# Shaping a minibinder against a response regulator receiver domain

The target was a response regulator receiver domain-containing protein from Catalinimonas alkaloidigena.

Target sequence: MGALQRIMIVDDDHIHHFVYEEMIADTQVAQEVLTFAQASKALDFLGDACHDADQLPDLILLDLNMPHISGWDFLEAYQKIRPDFAKDVVLMILSSSVYQKDIDRAHAYEDVADFVMTPLTEDKLRTIRDQFFATS

Starting binder, 85 residues: GEEEEEEEEEEEESEEARRARRRLLIKLANSIAGKKKPSLREQIEMLRAYRNALKKKGVYSSRMYRRLKRFLREAEEEIEEEEQQ

Here is the predicted structure of the unmutated complex.
């Protein structure tokens, strides 16, 4: 019934992982959460999972500001592997940034469905579910 | 003497306990909003403070113990990796 089963969070901040996972559990917008503190490990997982729709996330929440491999570097690599995915995956940027240049840059990536301002709230999670994962 | 292992069961959270836990969670989320990202050591301290607040309010469940243990371990491992460079 629900089209949103698995959410993947790519963010170097373990507080964000904990908070968002608790909010997702409290709202039950999804059944499973995958967390990655390093963009490279997230990309490795996606490459390994790309042909298995059950392993792929339905939604990726991506932080732009990560050490070593940035969210922008993630997006560059992501666009190369996304065509091989066994199902549609929605990717959104989560950021506290209000700089218009970051917003404009994010929207230039075809793979980016939306730019969502932090803090992520339970209401925002429900809105994402309703807009992108609506079930009839 | 022999140590008896306590059998762990997931118990349903009361509405009052859920509200108390959610208020603490929102406080944690707000403490990092619009601020410079905390260091790994600061993240560990914040998770431990959150754990202690849950204990103080009487809403620290076995589920929360397992979740916080995982996140703390992951952050601690990341510190070890950085210190080995």
């Amino acid at each position: 019934m629900g089209a949103l089963q698995r959410i993947m969070i790519v963010d170097d901040d373990h507080i964000h992982h904990f908070v968002y996972e608790e909010m997702i559990a409290d709202t039950q917008v999804a059944q499973e959460v995958l967390t990655f503190a390093q963009a490279s490990k997230a990309l490795d997982f996606l490459g390994d999972a790309c042909h298995d729709a059950d392993q792929l996330p339905d939604l990726i929440l991506l932080d732009l500001n990560m050490p070593h491999i940035s969210g922008w570097d993630f997006l560059e690599a992501y666009q190369k592997i996304r065509p091989d995915f066994a199902k549609d995956v929605v990717l959104m940027i989560l950021s506290s940034s209000v700089y218009q240049k970051d917003i404009d840059r994010a929207h230039a990536y075809e793979d980016v469905a939306d730019f969502v301002m932090t803090p992520l709230t339970e209401d925002k999670l429900r809105t994402i579910r309703d807009q992108f994962f609506a079930t009839s | 003497g022999e140590e008896e292992e306590e059998e762990e069961e997931e118990e349903e959270e009361s509405e009052e306990a859920r509200r108390a836990r959610r208020r603490l969670l929102i406080k944690l989320a707000n403490s990092i909003a619009g601020k410079k990202k905390p260091s790994l050591r600061e993240q560990i301290e914040m998770l431990r403070a959150y754990r202690n607040a849950l204990k103080k309010k009487g809403v620290y469940s076995s589920r929360m113990y397992r979740r916080l243990k995982r996140f703390l371990r992951e952050a601690e491992e990341e510190i070890e990796e950085e210190e080995q460079q």

The site centered on a target helix with a hydrophobic patch, I15, F18 and V19, bordered by acidic D12, D13, E21, E22 and D26. The binder met it with three helices and a loop. All structures and outcomes here were computed, not measured, so experiments might disagree.

## Step 1: A29Q and P38R

Incorporating A29Q and P38R was predicted to boost affinity. In binder helix 1, A29 had touched target V19, whereas the longer glutamine reached M23. In the loop, P38 had only grazed target D13, but arginine formed a salt bridge with it and lay against I15. Either mutation could explain the gain, and both entered the current lead.

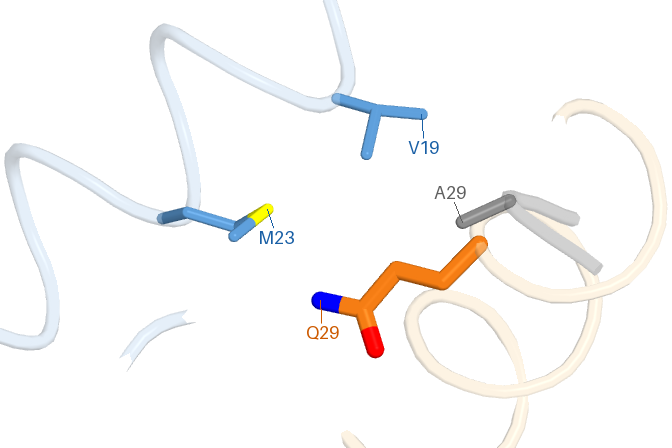
A29Q beside target V19 and M23, with the old side chain gray, the new one orange and target residues blue. Each close-up shows one of several predicted models, with close polar atoms joined by dashes; a bond that most other predictions lack is treated as absent in the text.

## Step 2: L25D and R67M

The predicted effect of L25D and R67M on binding, judged against the current lead, was a large reduction. The variant could not be placed reliably on the target. Binder L25 (helix 1) had rested on target V19 and E22, where aspartate would plausibly be repelled, and methionine could not replace the salt bridges from R67 (helix 3) to target E21 and E22. Both mutations were dropped.

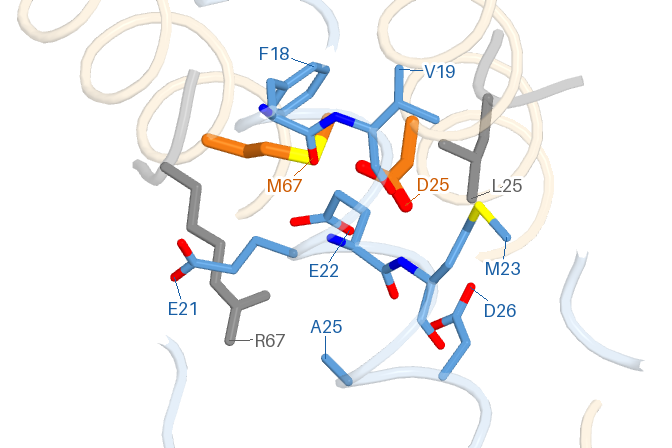
R67M and L25D laid onto the earlier design's pose, near target F18, V19, E21 and E22.

## Step 3: L68Q

As far as modelled binding went, L68Q was strongly detrimental. Glutamine in helix 3 still touched target F18, as leucine had, but binder L28 lost its contact with that ring. A polar amide probably suited this hydrophobic spot poorly, and leucine stayed.

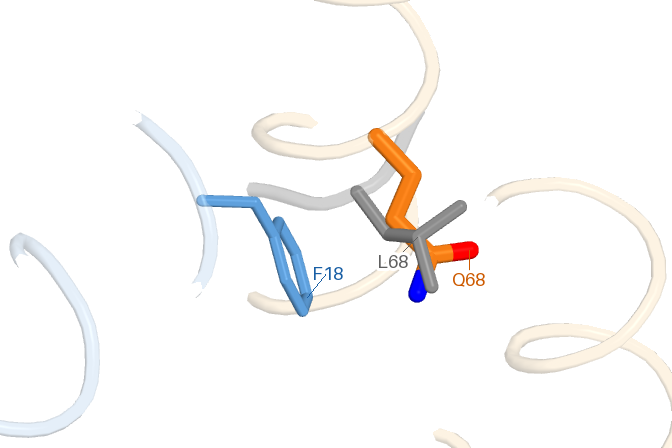
L68Q beside target F18.

## Step 4: K37R

K37R appeared inconsequential for predicted binding. The loop lysine had formed a salt bridge with target D12 and a hydrogen bond to the N65 backbone, whereas arginine lay against target P67. The contacts did not explain why this exchange cost so little. Lysine was retained.

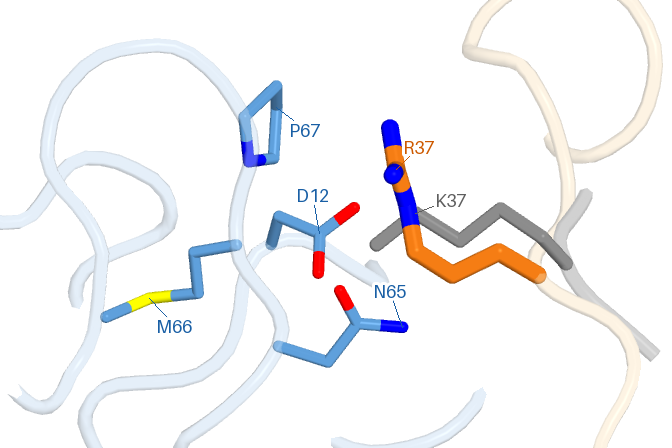
K37R near target D12, N65 and P67.

## Step 5: R21P

Incorporating R21P was predicted to reduce affinity. The salt bridge from binder helix 1 to target D26 vanished, proline found no lasting partner, and the pose shifted. Proline lacks the backbone NH that helices rely on, so distortion may have compounded the lost charge. Arginine stayed.

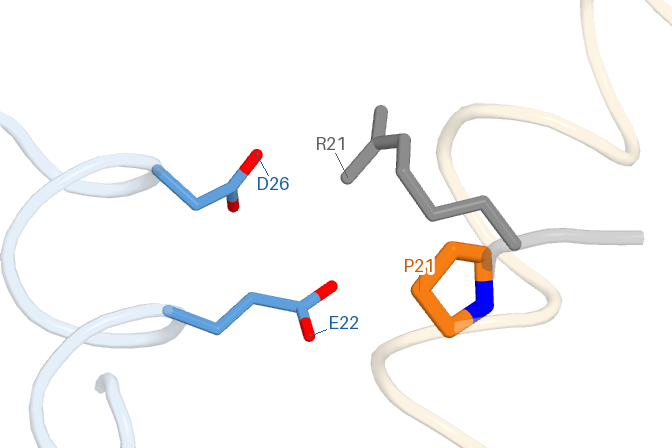
R21P near target E22 and D26.

## Step 6: R67L

The computed effect of R67L on binding was neutral. Leucine gave up arginine's salt bridges to target E21 and E22, yet nestled against both residues and F18. Packing apparently sufficed here, which cast suspicion on L25D in step 2. The current lead was unchanged.

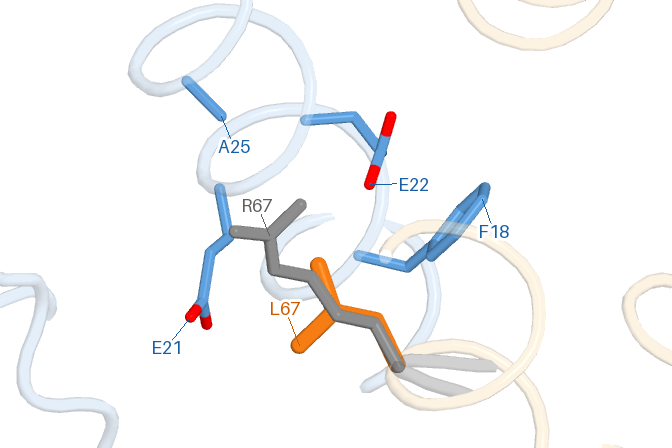
R67L beside target F18, E21 and E22.

## Step 7: R38L and L68A

For modelled binding, R38L with L68A was detrimental. Leucine in the binder loop lost the salt bridge to target D13 and only brushed I15. Alanine at 68 still touched target F18 but offered less hydrophobic surface. Either loss could have mattered, and neither mutation was kept.

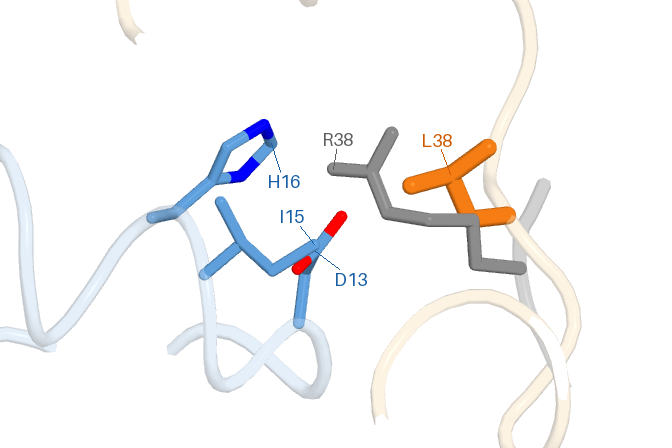
R38L near target D13, I15 and H16.

## Step 8: L25M and R67F

L25M with R67F appeared to make little difference to predicted binding. Methionine at 25 traded target V19 for M23 while staying on E22. Phenylalanine at 67 lay against target H17, F18 and E21, again suggesting that packing could replace salt bridges there. The pair was set aside.

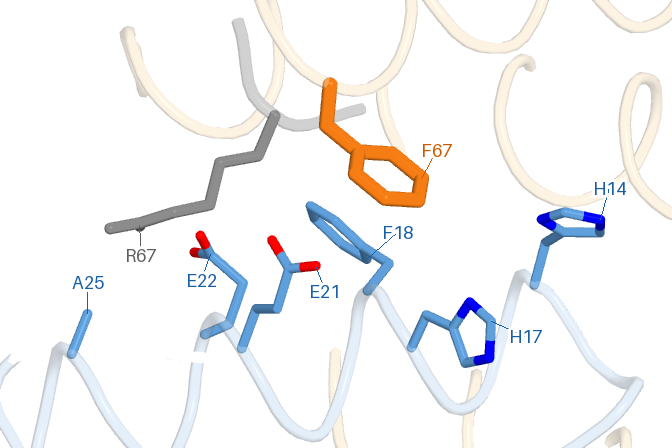
R67F among target H17, F18, E21 and E22.

## Step 9: F71H

Incorporating F71H was predicted to raise affinity. In binder helix 3, phenylalanine had contacted target H17, F18, E21 and T35. Histidine preserved the packing against H17, F18 and T35 and formed a hydrogen bond to E21. A polar ring probably suited this boundary between hydrophobic and acidic surface, and H71 joined the current lead.

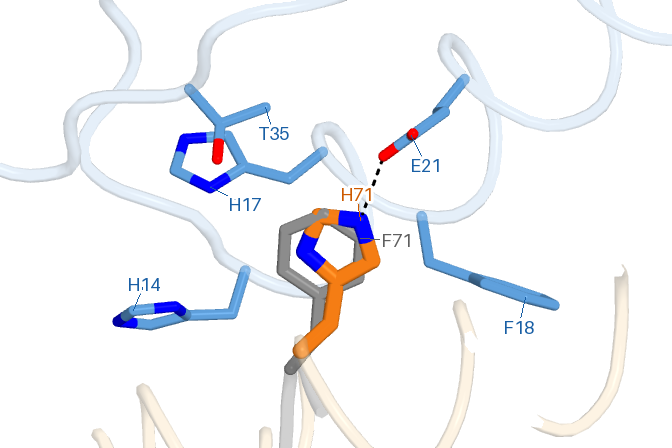
F71H among target H17, F18, E21 and T35.

## Step 10: I26R

The predicted effect of I26R on binding was neutral. Neither side chain at this helix 1 position made sustained contact with the target, so the added charge apparently had no partner. Isoleucine remained.

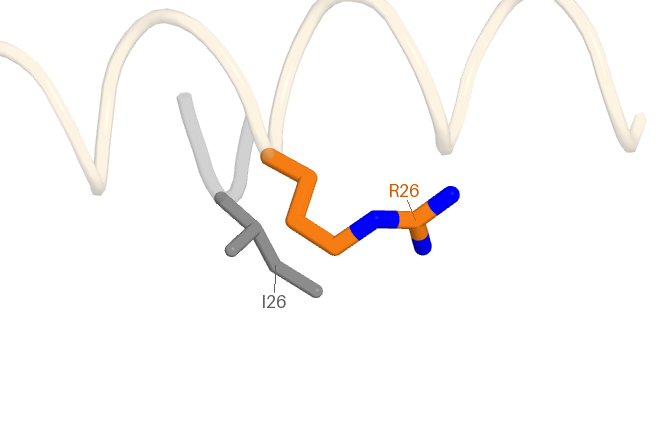
I26R, with no target residue close enough to be drawn.

## Step 11: L28F and E74Y

In terms of computed binding, L28F with E74Y was neutral. Leucine at 28 in helix 1 had spanned target I15, F18 and V19; phenylalanine lost F18 but still offered I15 and V19 a hydrophobic partner. Position 74 in helix 3 only skimmed target H14 and T35 with either residue. Neither mutation was adopted.

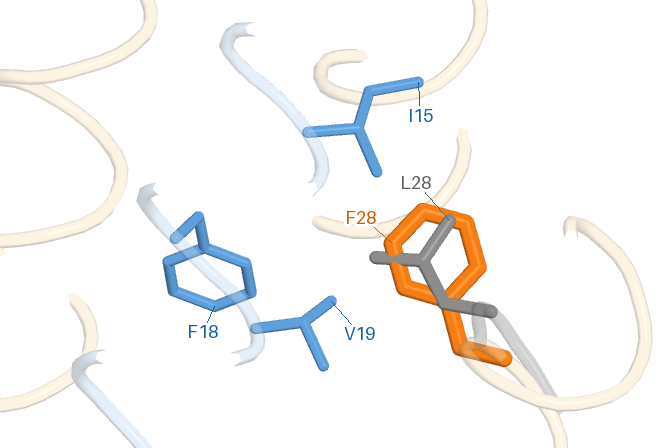
L28F beside target I15, F18 and V19.

## Step 12: M46I

M46I appeared inconsequential for modelled binding. Both side chains rested on target I15 from binder helix 2, suggesting that either hydrophobic shape would serve. Methionine stayed.

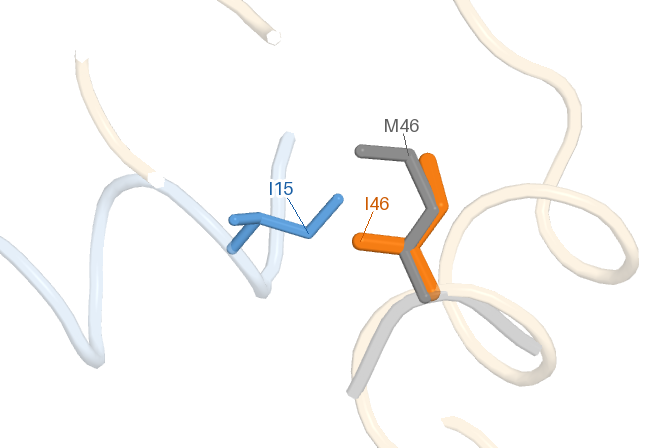
M46I beside target I15.

## Step 13: L25V and K36P

Incorporating L25V and K36P was predicted to boost affinity. The smaller valine kept target V19 and E22 but no longer reached F18. Loop position 36 had no persistent target contact before or after. The contacts did not explain the gain, although proline may have stiffened the loop next to binder K37 and R38. Both mutations were carried forward.

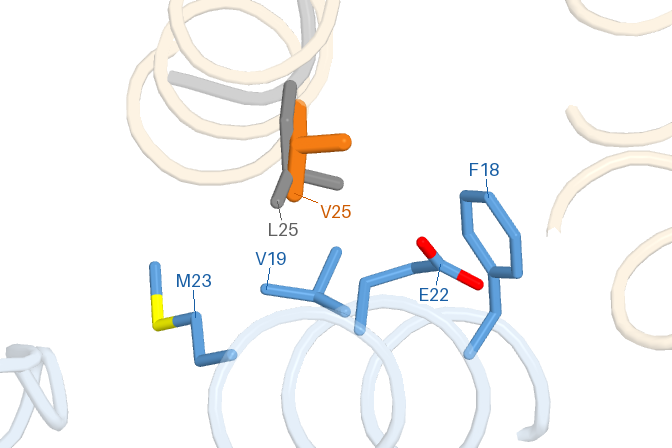
L25V near target F18, V19, E22 and M23.

## Step 14: R18I and I32V

The computed effect of R18I and I32V, both in helix 1, was neutral. Isoleucine at 18 lost arginine's hydrogen bond to the target D26 backbone, while valine at 32 preserved contact with target I15. Binder R22 also came near the like-charged target R126. The hydrogen bond seemed dispensable, but the current lead stood.

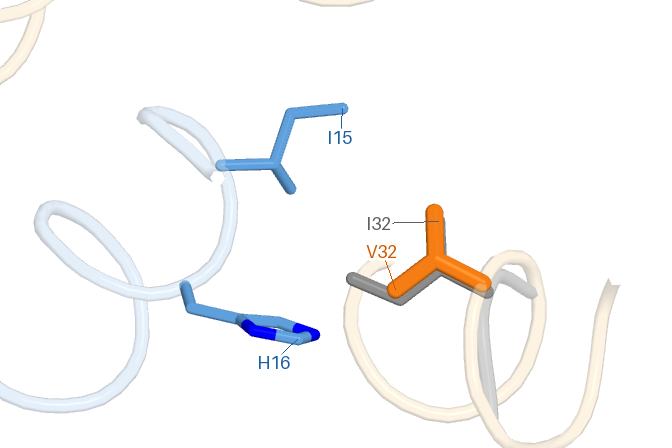
I32V near target I15 and H16.

## Step 15: K37R and M64K

As far as predicted binding went, K37R with M64K was detrimental. Arginine at 37 kept the salt bridge to target D12 but exchanged D63 and N65 for P67. In helix 3, M64 had covered target F18 and E22, whereas lysine held neither. Since K37R alone had been neutral on an earlier lead, M64K was the likelier cause. Both were discarded.

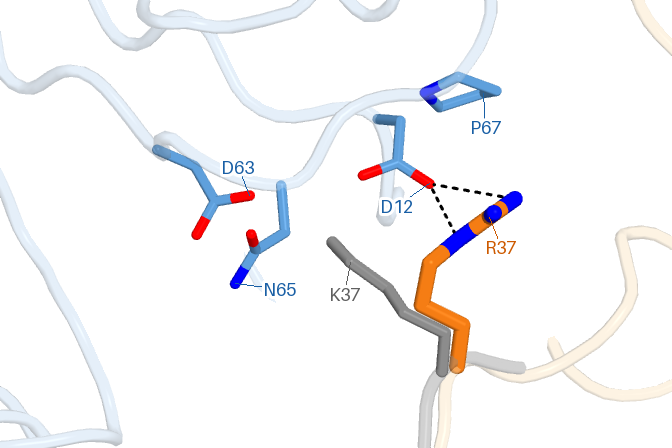
K37R near target D12, D63, N65 and P67.

## Step 16: L28H and R38Q

L28H with R38Q appeared highly detrimental to modelled binding. Histidine at 28 kept target I15 and V19 and lost F18, just as phenylalanine had, so any harm there more plausibly came from its polarity. Glutamine at 38 gave up the salt bridge to target D13. The two effects could not be separated, and neither mutation was kept.

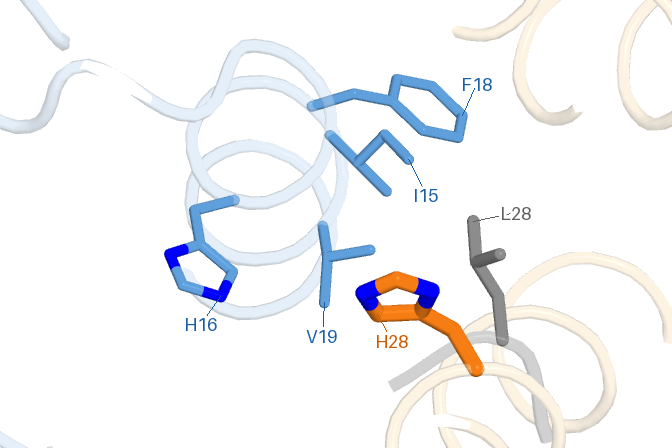
L28H among target I15, H16, F18 and V19.

## Step 17: L28R and Q29M

Incorporating L28R and Q29M was predicted to reduce affinity sharply. Arginine at 28 left target I15, F18 and V19, and methionine at 29 took its place, abandoning glutamine's contacts with target M23, P119 and the L120 backbone. Binder R21 and R22 also lost salt bridges to target D26 and E122. Helix 1 seemed to have rearranged, perhaps to keep charge off the hydrophobic patch. The pair was dropped.

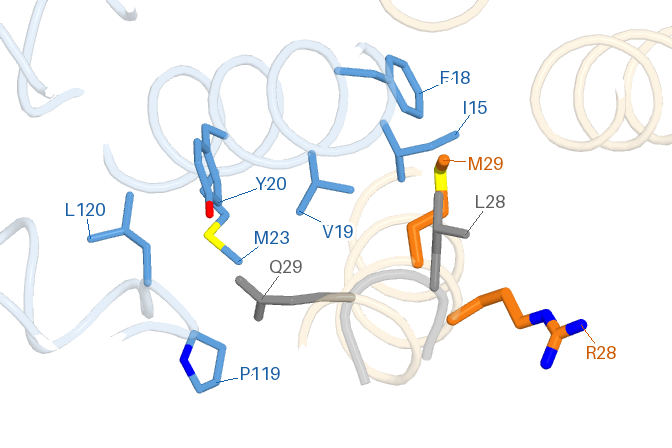
Q29M and L28R near target I15, F18, V19, M23, P119 and L120.

## Step 18: L28S and L68F

The predicted effect of L28S and L68F on binding was a large reduction. Small, polar serine lost leucine's hold on the hydrophobic patch and only grazed target H16. Phenylalanine at 68 still met target F18. The loss at 28 was the more evident explanation, though crowding at 68 remained possible. Neither was adopted.

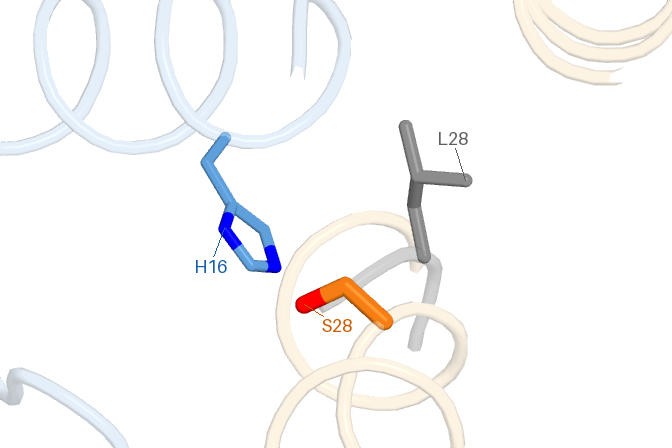
L28S near target H16, with the old binder laid onto the new pose.

## What this target wants from a binder

The best design came from step 13 and carried L25V, A29Q, K36P, P38R and F71H. It was predicted to bind far better than the start, with a confidently modelled interface.

Final sequence: GEEEEEEEEEEEESEEARRARRRLVIKLQNSIAGKPKRSLREQIEMLRAYRNALKKKGVYSSRMYRRLKRHLREAEEEIEEEEQQ

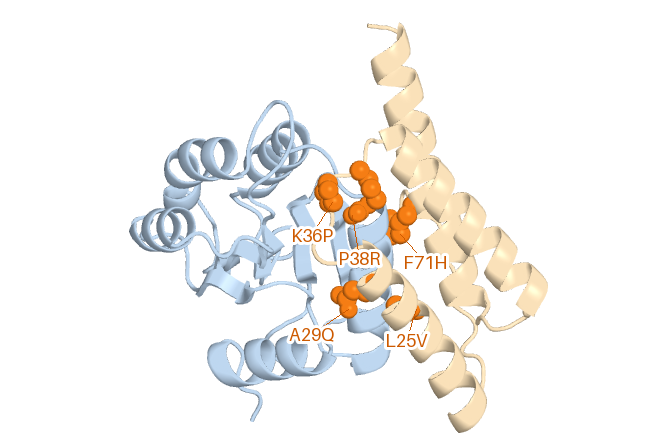
The final complex, with the target pale blue, the binder pale orange and side chains that differ from the start as orange spheres.

The predictions favored hydrophobic cover for target I15, F18 and V19, supplied by binder V25, L28, I32, M46, L47, Y50, M64 and L68. Conservative hydrophobic swaps were tolerated at 25, 28, 32 and 46. Every variant with a polar or charged residue at 25, 28, 64 or 68 fared worse, although only L68Q was tested alone.

Around that patch, the predictions favored polar partners: binder R21 for target E22 and D26, R38 for D13, H71 for E21, and Q29 for the L120 backbone. Binder position 37 accepted lysine or arginine, and 67 accepted arginine or a large hydrophobic residue. Proline was compatible with loop position 36. The modelled changes to avoid were proline at helical position 21, loss of the arginine at 38, and polarity in the hydrophobic center.